# Redesigning a minibinder against a Caenorhabditis ubiquitin-like domain-containing protein

Target sequence: MKINARAGSDKFTIEVHENDLVSTLKDKITKKLFRLVYSGRHLEDGKHLSDYNMKDGHYVEVLGRLLSCTDCSEHNHGNIDR

Starting minibinder: SSEAAKIYEDTYEKLATARVTFQNYGDDNNSKVAKDFVKKAEKKIKEVEQQFQQLQHHQHPQQLQQLKQLQQLLDEAIDNKSDKTIDKVEKFL

Predicted structure:
């Protein structure tokens, strides 16, 4: 199935299987840490996409932080995709 | 202040959450209200990003109060996923 990802103003499509782990979906987007939101819920890495009833053609939000943590702007190299 | 920064961050995250939630809802239910919200949400998200980048210089207490009210309406709409609650927050925008 195909899922549409929104990250800020960007949009891109990802091919997935409903039996994929959330962590597999995150790896297809980037190897950096971020949060995914679907159906008003933050997706947990150890769950499958089918656990959230993810449907073909649906959208997920890729949330990086607007605020860096205290150490993010100078020493953070892997927590937020930008 | 750190309280103001949190309000903008929370507002941004709730808007982004609502954007995809109501995009999916609108596509599944053919809801014009949800699609109209998504269009307004796109504009509001950019506005919030801009205002957040300028936050160092100071608070706008009336603006912060409006953002907190927006957060409540977004929470209600996300929880209910109904044209009525989506329309209410869309018109607030």
């Amino acid at each position: 199935m195909k899922i549409n990802a929104r990250a800020g103003s960007d949009k891109f499509t990802i091919e997935v299987h409903e039996n994929d782990l959330v962590s597999t979906l995150k790896d297809k987007i980037t190897k950096k840490l971020f949060r995914l939101v679907y159906s008003g819920r933050h997706l947990e890495d150890g769950k499958h996409l089918s656990d959230y009833n993810m449907k073909d053609g649906h959208y997920v939000e890729v949330l990086g932080r607007l605020l860096s943590c205290t150490d993010c702007s100078e020493h953070n190299h892997g927590n937020i995709d930008r | 202040s750190s309280e103001a920064a949190k309000i903008y961050e929370d507002t941004y995250e709730k808007l982004a959450t609502a954007r995809v939630t109501f995009q999916n809802y609108g596509d599944d239910n053919n809801s014009k209200v949800a699609k109209d919200f998504v269009k307004k949400a796109e504009k509001k998200i950019k506005e919030v990003e801009q205002q957040f980048q300028q936050l160092q210089h100071h608070q706008h207490p009336q603006q912060l109060q409006q953002l907190k009210q927006l957060q409540q309406l977004l929470d209600e709409a996300i929880d209910n996923k109904s044209d009525k609650t989506i329309d209410k927050v869309e018109k607030f925008l």

Every structure and binding effect described here is a computed prediction, and none has been measured.

## Round 1: A16E+E42S

The predicted effect of A16E+E42S on binding, judged against the starting design, is a large reduction. The model cannot place this variant reliably, so the old contacts are our only clues. The binder's Ala16, in helix 1, rests against target Glu61, where a glutamate would probably bring both crowding and repulsion. Ser42, in helix 2, also gives up the salt bridge from Glu42 to target Arg6. The starting design remains the incumbent, the best so far.

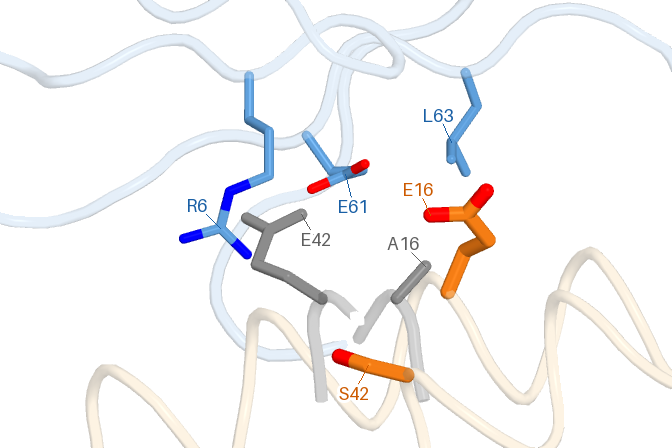
A16E+E42S near Arg6, Glu61 and Leu63, with old side chains in gray, new ones in orange and target residues in blue. Dashes in these pictures mark polar contacts in a single prediction; only those that persist from model to model count as bonds in the text.

## Round 2: F52H

Looking at F52H, the predicted binding verdict is favorable. Phe52, in helix 2, lies against the target's loop residues Leu66 and Leu67. Histidine preserves that packing, reaches target Ser68 and hydrogen-bonds to the Leu67 backbone. A ring with polar atoms seems to suit this mix of greasy side chains and exposed backbone, even though binder Glu9 and Arg19 lose hydrogen bonds to the backbone of target Leu66 and Gly8, respectively. F52H carries forward.

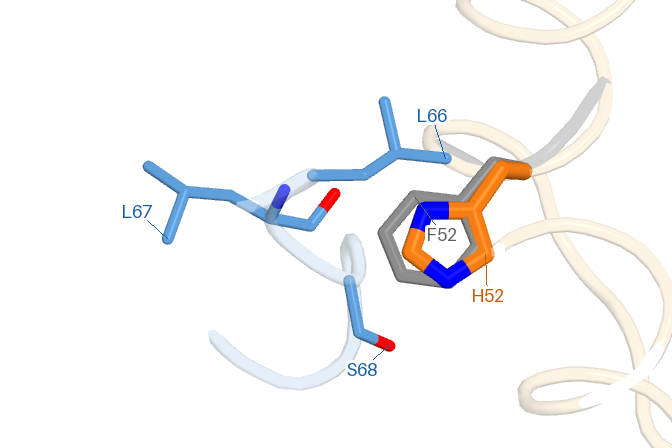
F52H beside target Leu66, Leu67 and Ser68, with the old binder laid onto the new pose.

## Round 3: V20Y+H52M

According to the structural model, V20Y+H52M sharply decreases binding. Val20, in helix 1, sits on the target's Tyr59, Val60 and Glu61. Tyrosine touches these and target Arg6 too, but may be too bulky for so central a spot. Met52 retains only the contact with target Leu67 and loses the backbone hydrogen bond. Either change could be responsible, and both are dropped.

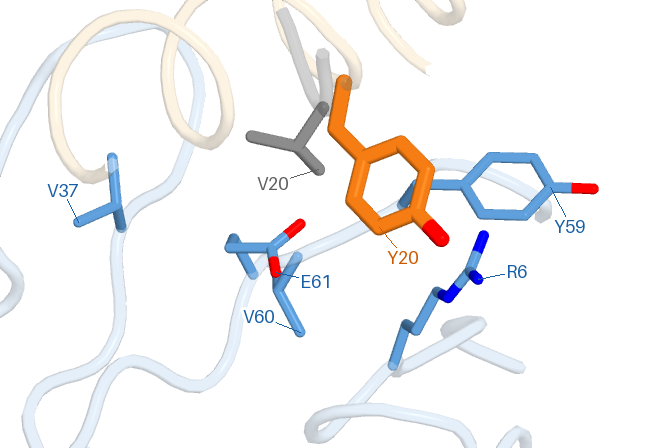
V20Y among target Arg6, Val37, Tyr59, Val60 and Glu61.

## Round 4: A16F+D28Y

In the A16F+D28Y variant, the binder's predicted hold is much weaker. No trustworthy complex emerges. Phenylalanine probably needs more room than Ala16 has against target Glu61. Farther along helix 1, Asp28 forms a salt bridge with target Lys55 and a hydrogen bond with target His58, and tyrosine removes its charge. The incumbent stays.

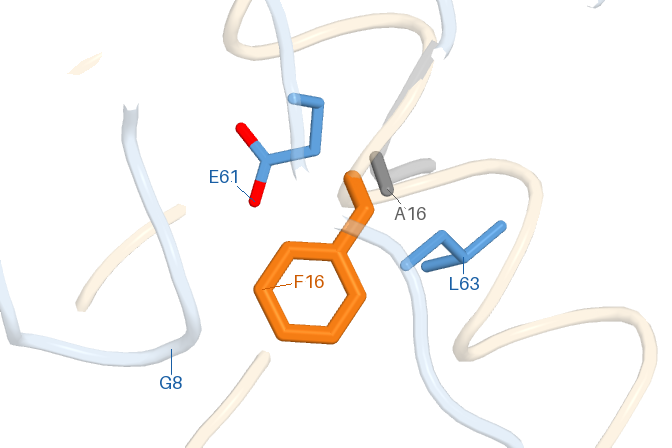
A16F near target Gly8, Glu61 and Leu63.

## Round 5: T17I

With the incumbent as the baseline, T17I lowers predicted affinity. Both side chains pack against target Val37 from helix 1, a setting that would seem to suit isoleucine. Elsewhere, binder Arg19 regains its hydrogen bond to target Gly8, while binder Glu42 stops packing against target Arg6. These contacts offer no clear explanation, and Thr17 stays for now.

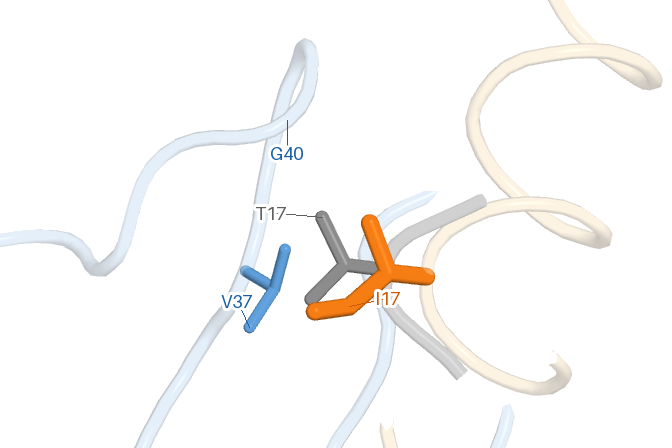
T17I beside target Val37 and Gly40.

## Round 6: R19L+Q53R

Predicted binding with R19L+Q53R worsens considerably. Arg19, in helix 1, lies close to the like-charged target Arg6, but also makes a salt bridge with target Glu61. Leucine keeps the packing on Arg6 and gives up the bridge. In helix 2, Gln53 only grazes target Leu67, and its replacement finds no lasting partner. The lost bridge is the likelier cause, suggesting that it outweighs the nearby repulsion. Neither change is kept.

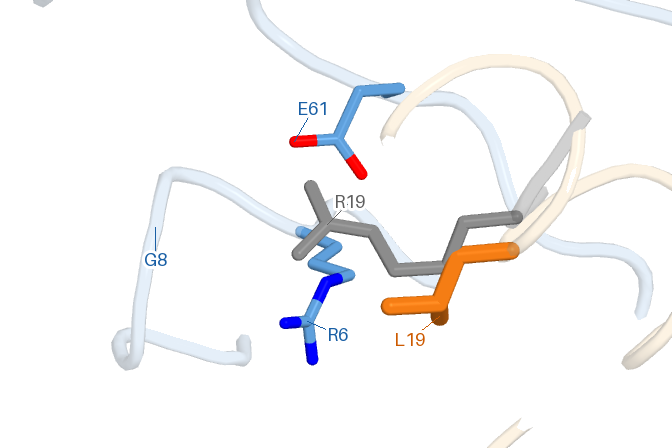
R19L near target Arg6, Gly8 and Glu61.

## Round 7: Y12V+Q23V

The computed effect of Y12V+Q23V on binding is a steep reduction. The variant has no dependable docked structure. In the incumbent's helix 1, Tyr12 covers target Leu63 and Leu66, and Gln23 leans on target Tyr59. Valine has less reach and is less comfortable in a helix, so either substitution could loosen the fit. Both are discarded.

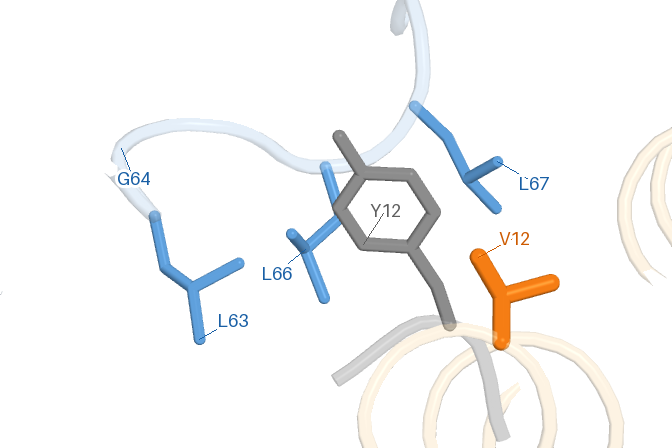
Y12V near target Leu63, Gly64, Leu66 and Leu67.

## Round 8: H52L+H60Q

For H52L+H60Q, the modelled binding verdict is unfavorable. Leu52 loses the histidine's packing on target Leu66, Leu67 and Ser68, along with its backbone hydrogen bond. Binder position 60, in a loop, has no steady contact either way. That points tentatively to position 52, where hydrophobicity alone seems insufficient. The incumbent is unchanged.

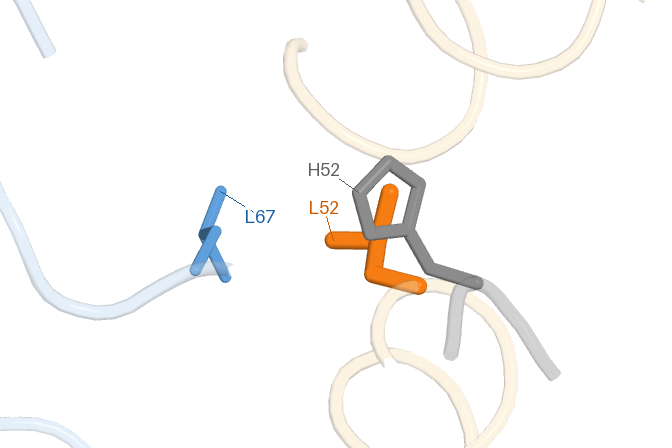
H52L near target Leu67, with the old binder laid onto the new pose.

## Round 9: V20T+E49K

The model predicts that V20T+E49K increases binding. Threonine is about valine's size but carries a hydroxyl, which may suit the partly polar surroundings. It keeps the contacts with target Tyr59, Val60 and Glu61 and adds Arg6. Position 49, in helix 2, goes from brushing target Leu66 to brushing Leu67 and Ser68.

Elsewhere, binder Thr21 now packs against target Ser39, binder Lys81 hydrogen-bonds to the Ser39 backbone, and binder Arg19 recovers its bond to target Gly8. The credit cannot be divided, and both changes join the incumbent.

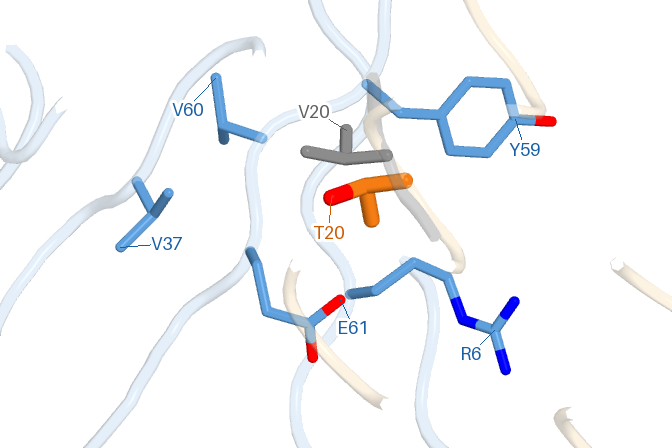
V20T among target Arg6, Val37, Tyr59, Val60 and Glu61.

## Round 10: F22L+E47Q+F92A

With F22L+E47Q+F92A, the binder's predicted hold is essentially unchanged. These positions, in helices 1, 2 and 4, make no persistent target contact before or after, which probably explains the tolerance. Binder Lys81 loses its hydrogen bond to target Ser39 at no evident cost. The changes are not adopted.

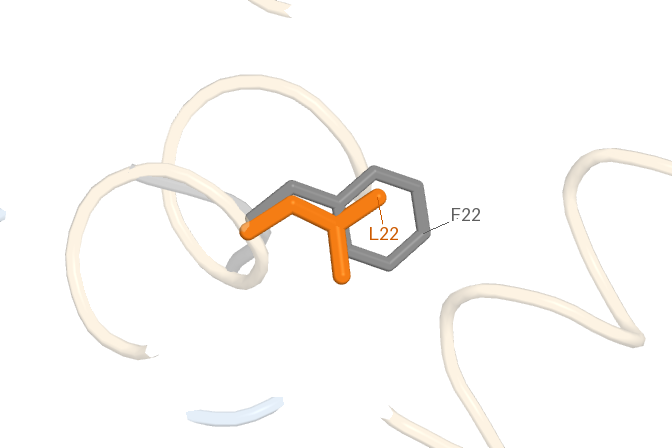
F22L, with no target residue close enough to be drawn.

## Round 11: T20K

Relative to the incumbent, T20K greatly lowers predicted affinity. The model no longer settles on a binding arrangement. Lysine might look like a partner for target Glu61, but it puts a long, positive side chain where compact Thr20 nestles beside target Arg6. Crowding and repulsion are both plausible, and Thr20 stays.

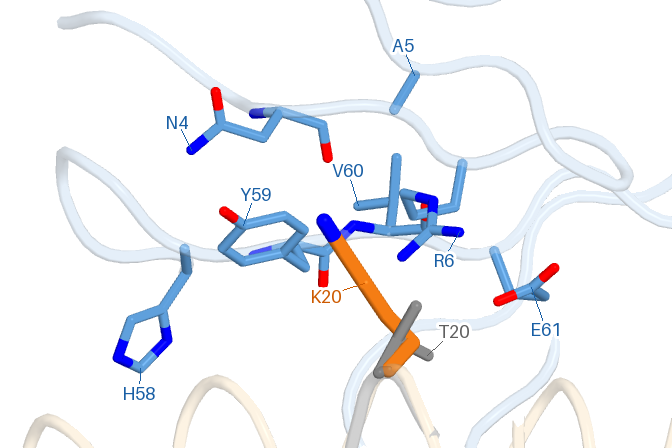
T20K near target Arg6, Tyr59, Val60 and Glu61, with the variant laid onto the earlier design's pose.

## Round 12: S1Y+D28L+E42Y

Binding with S1Y+D28L+E42Y is expected to worsen severely. Again the placement is too uncertain to read. Ser1, at the binder's tip, has no steady contact to lose, but the other changes remove the acidic partners of target Lys55 and Arg6. Those lost salt bridges are the natural suspects, and the incumbent stands.

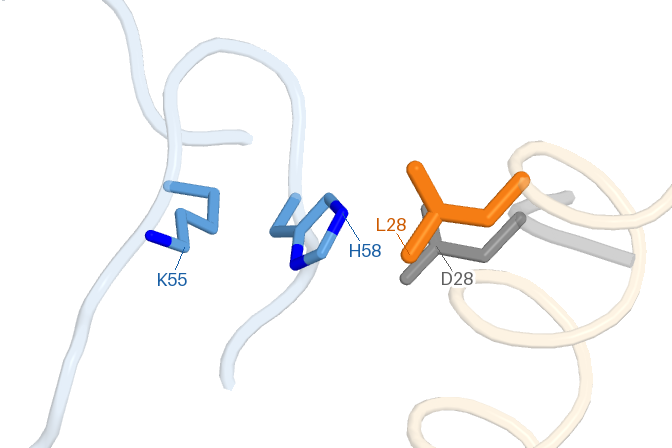
D28L near target Lys55 and His58.

## Round 13: D28E+K81E

The effect of D28E+K81E on predicted binding is a reduction. Glu28 preserves the salt bridge to target Lys55 and the hydrogen bond to His58, adding some packing on the latter. Glu81, in a binder loop, loses the lysine's packing and hydrogen bond at target Ser39. That loss may matter, though the bond seemed dispensable in round 10, and the longer acid at 28 could have its own cost. Neither change carries forward.

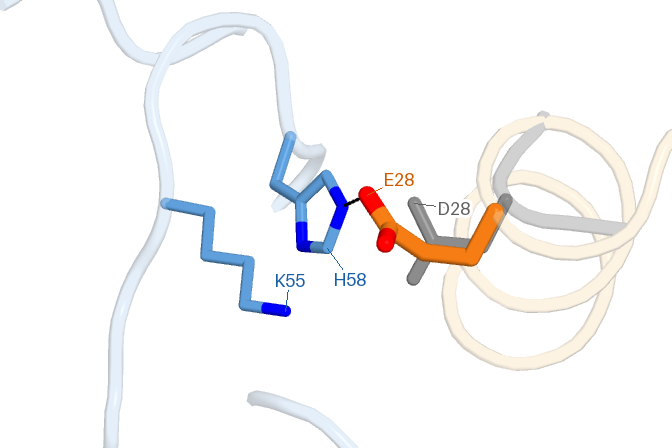
D28E beside target Lys55 and His58.

## Round 14: S1Y+Q23F+Q53S

Looking at S1Y+Q23F+Q53S, the computed binding verdict is strongly unfavorable. Phe23 packs on target Tyr59 as glutamine does, Tyr1 stays out of contact, and Ser53 gives up a faint touch on target Ser68. However, binder Arg19 loses its bond to target Gly8, and binder Thr20 no longer packs on target Arg6. The new ring at 23 may be nudging helix 1, although it is not tested alone. All three are dropped.

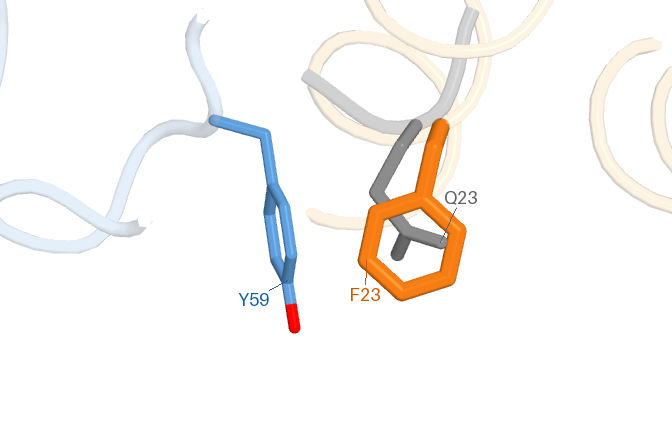
Q23F beside target Tyr59.

## Round 15: D28Q

According to the model, D28Q decreases binding. The neutral amide loses the salt bridge to target Lys55 and the hydrogen bond to His58, which it now merely skims. New packing by binder Lys49 and His52 on target Leu66 and Leu67 evidently does not compensate. This single change suggests that the negative charge matters, and Asp28 stays.

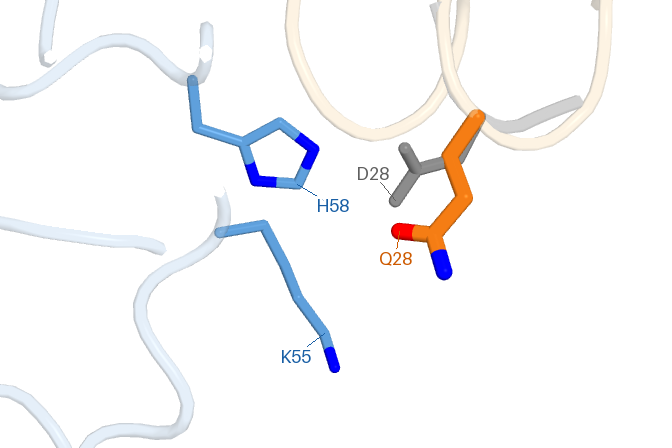
D28Q near target Lys55 and His58.

## Round 16: T17I+N30G+I45L

In the T17I+N30G+I45L variant, the binder's predicted hold is stronger. Where Thr17 touches only target Val37, Ile17 now spans Val37 and Leu63, a good hydrophobic match that it did not achieve in round 5. Positions 30, in a loop, and 45, in helix 2, have no steady target contact but could affect how the binder's helices settle. Since T17I alone fared worse in an earlier design, any benefit seems to depend on context. All three enter the incumbent.

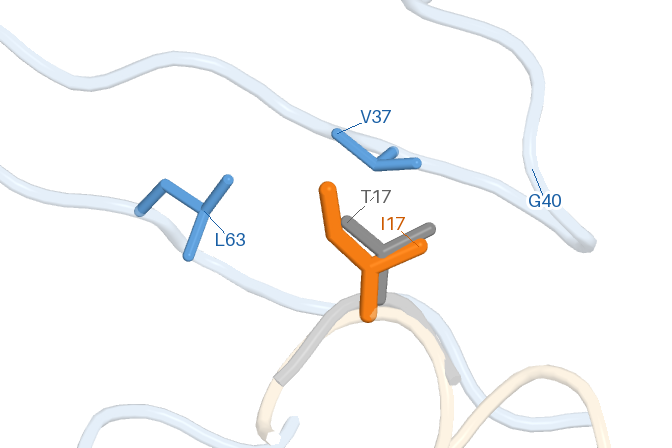
T17I near target Val37, Gly40 and Leu63.

## Round 17: D28M

Taking the new incumbent as the baseline, D28M lowers expected affinity. Methionine packs against target His58 but replaces neither the hydrogen bond to it nor the salt bridge to Lys55. As with glutamine, a neutral side chain appears to be a poor substitute, and Asp28 is retained.

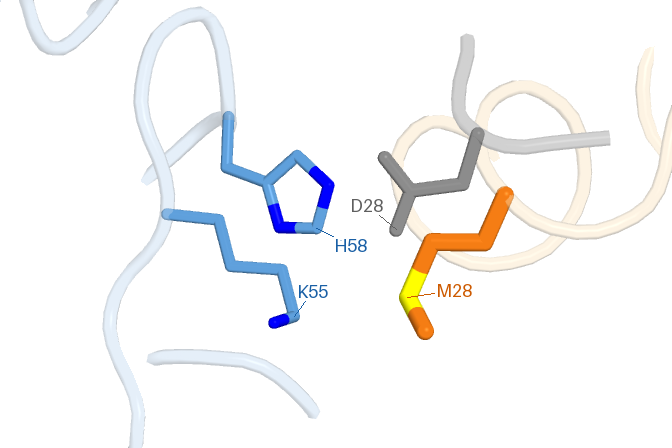
D28M near target Lys55 and His58.

## Round 18: T21N+Q23V+H52R

Modelled binding with T21N+Q23V+H52R worsens markedly. Asn21, in helix 1, still touches target Ser39 but loses threonine's hydrogen bond to the target's Gly40 backbone. Val23 remains on target Tyr59. Position 52 by now has no steady contact, as either histidine or arginine.

The binder also loses hydrogen bonds from Arg19 to target Gly8 and from Asn24 to target Ser39, plus Thr20's packing on target Arg6. This suggests that helix 1 sits less well, and the incumbent stays.

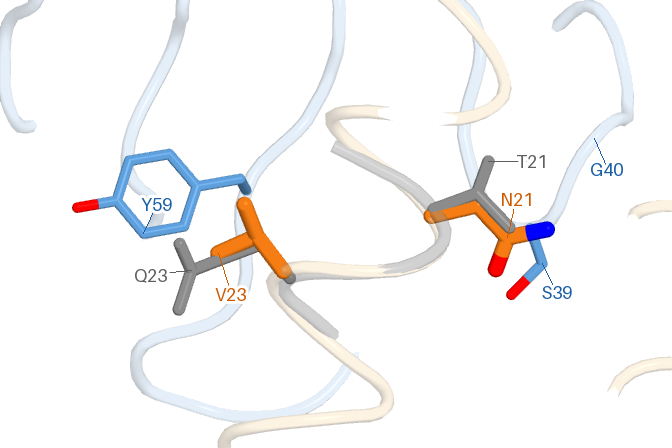
T21N+Q23V near target Ser39, Gly40 and Tyr59.

## Round 19: T20V+Q72K+K84E

Judged against the incumbent, T20V+Q72K+K84E brings a reduction in predicted binding. Val20 touches the same target residues as threonine, while positions 72 and 84, in helices 3 and 4, stay clear of the target. Yet binder Thr21 loses its contacts with target Ser39 and Gly40, and binder Asn24 its hydrogen bond to Ser39. Together with round 9, this hints that Thr20 helps its neighbors engage that loop, though neither round isolates it. The changes are dropped.

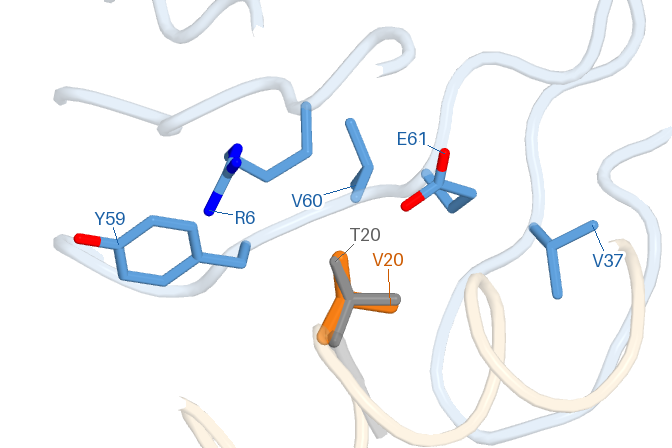
T20V among target Arg6, Val37, Tyr59, Val60 and Glu61.

## The final design

The best design comes from round 16 and carries T17I+V20T+N30G+I45L+E49K+F52H. It is predicted to bind far better than the start, with a confidently modelled interface.

Final sequence: SSEAAKIYEDTYEKLAIARTTFQNYGDDNGSKVAKDFVKKAEKKLKEVKQQHQQLQHHQHPQQLQQLKQLQQLLDEAIDNKSDKTIDKVEKFL

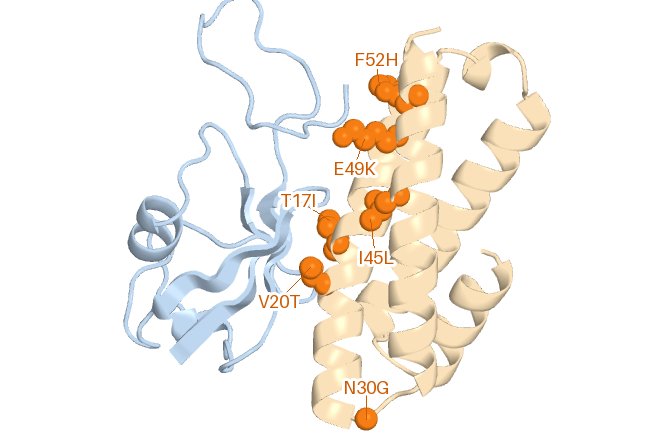
The whole final complex, with the target in pale blue, the binder in pale orange and side chains that differ from the start as orange spheres.

## What this target wants

The predictions favor a binder that lays helix 1 across the target's strands, with compact residues at the center: Ala16 against target Glu61, and Thr20 against Arg6, Tyr59, Val60 and Glu61. Beside them, binder Gln23 and Asn24 rest on target Tyr59, while the polar Thr21, Asn24 and Lys81 engage the target's Ser39–Gly40 loop. Hydrophobic Ile17 fits target Val37 and Leu63, but appears useful only in a suitable background.

Complementary charges surround this center. Binder Glu13 pairs with target Arg35, Arg19 with Glu61, Glu42 with Arg6, and Asp28 with Lys55 while also hydrogen-bonding to His58. Histidine at binder position 52 gives an early predicted gain, although its contacts do not persist in the final model.

The clearest things to avoid, by these predictions, are lysine at binder position 20 and a neutral residue at 28. Evidence from combined changes also argues against enlarging 16 or 20, swapping Gln23 for a hydrophobic residue, shrinking Tyr12, or removing the charges at 19 and 42.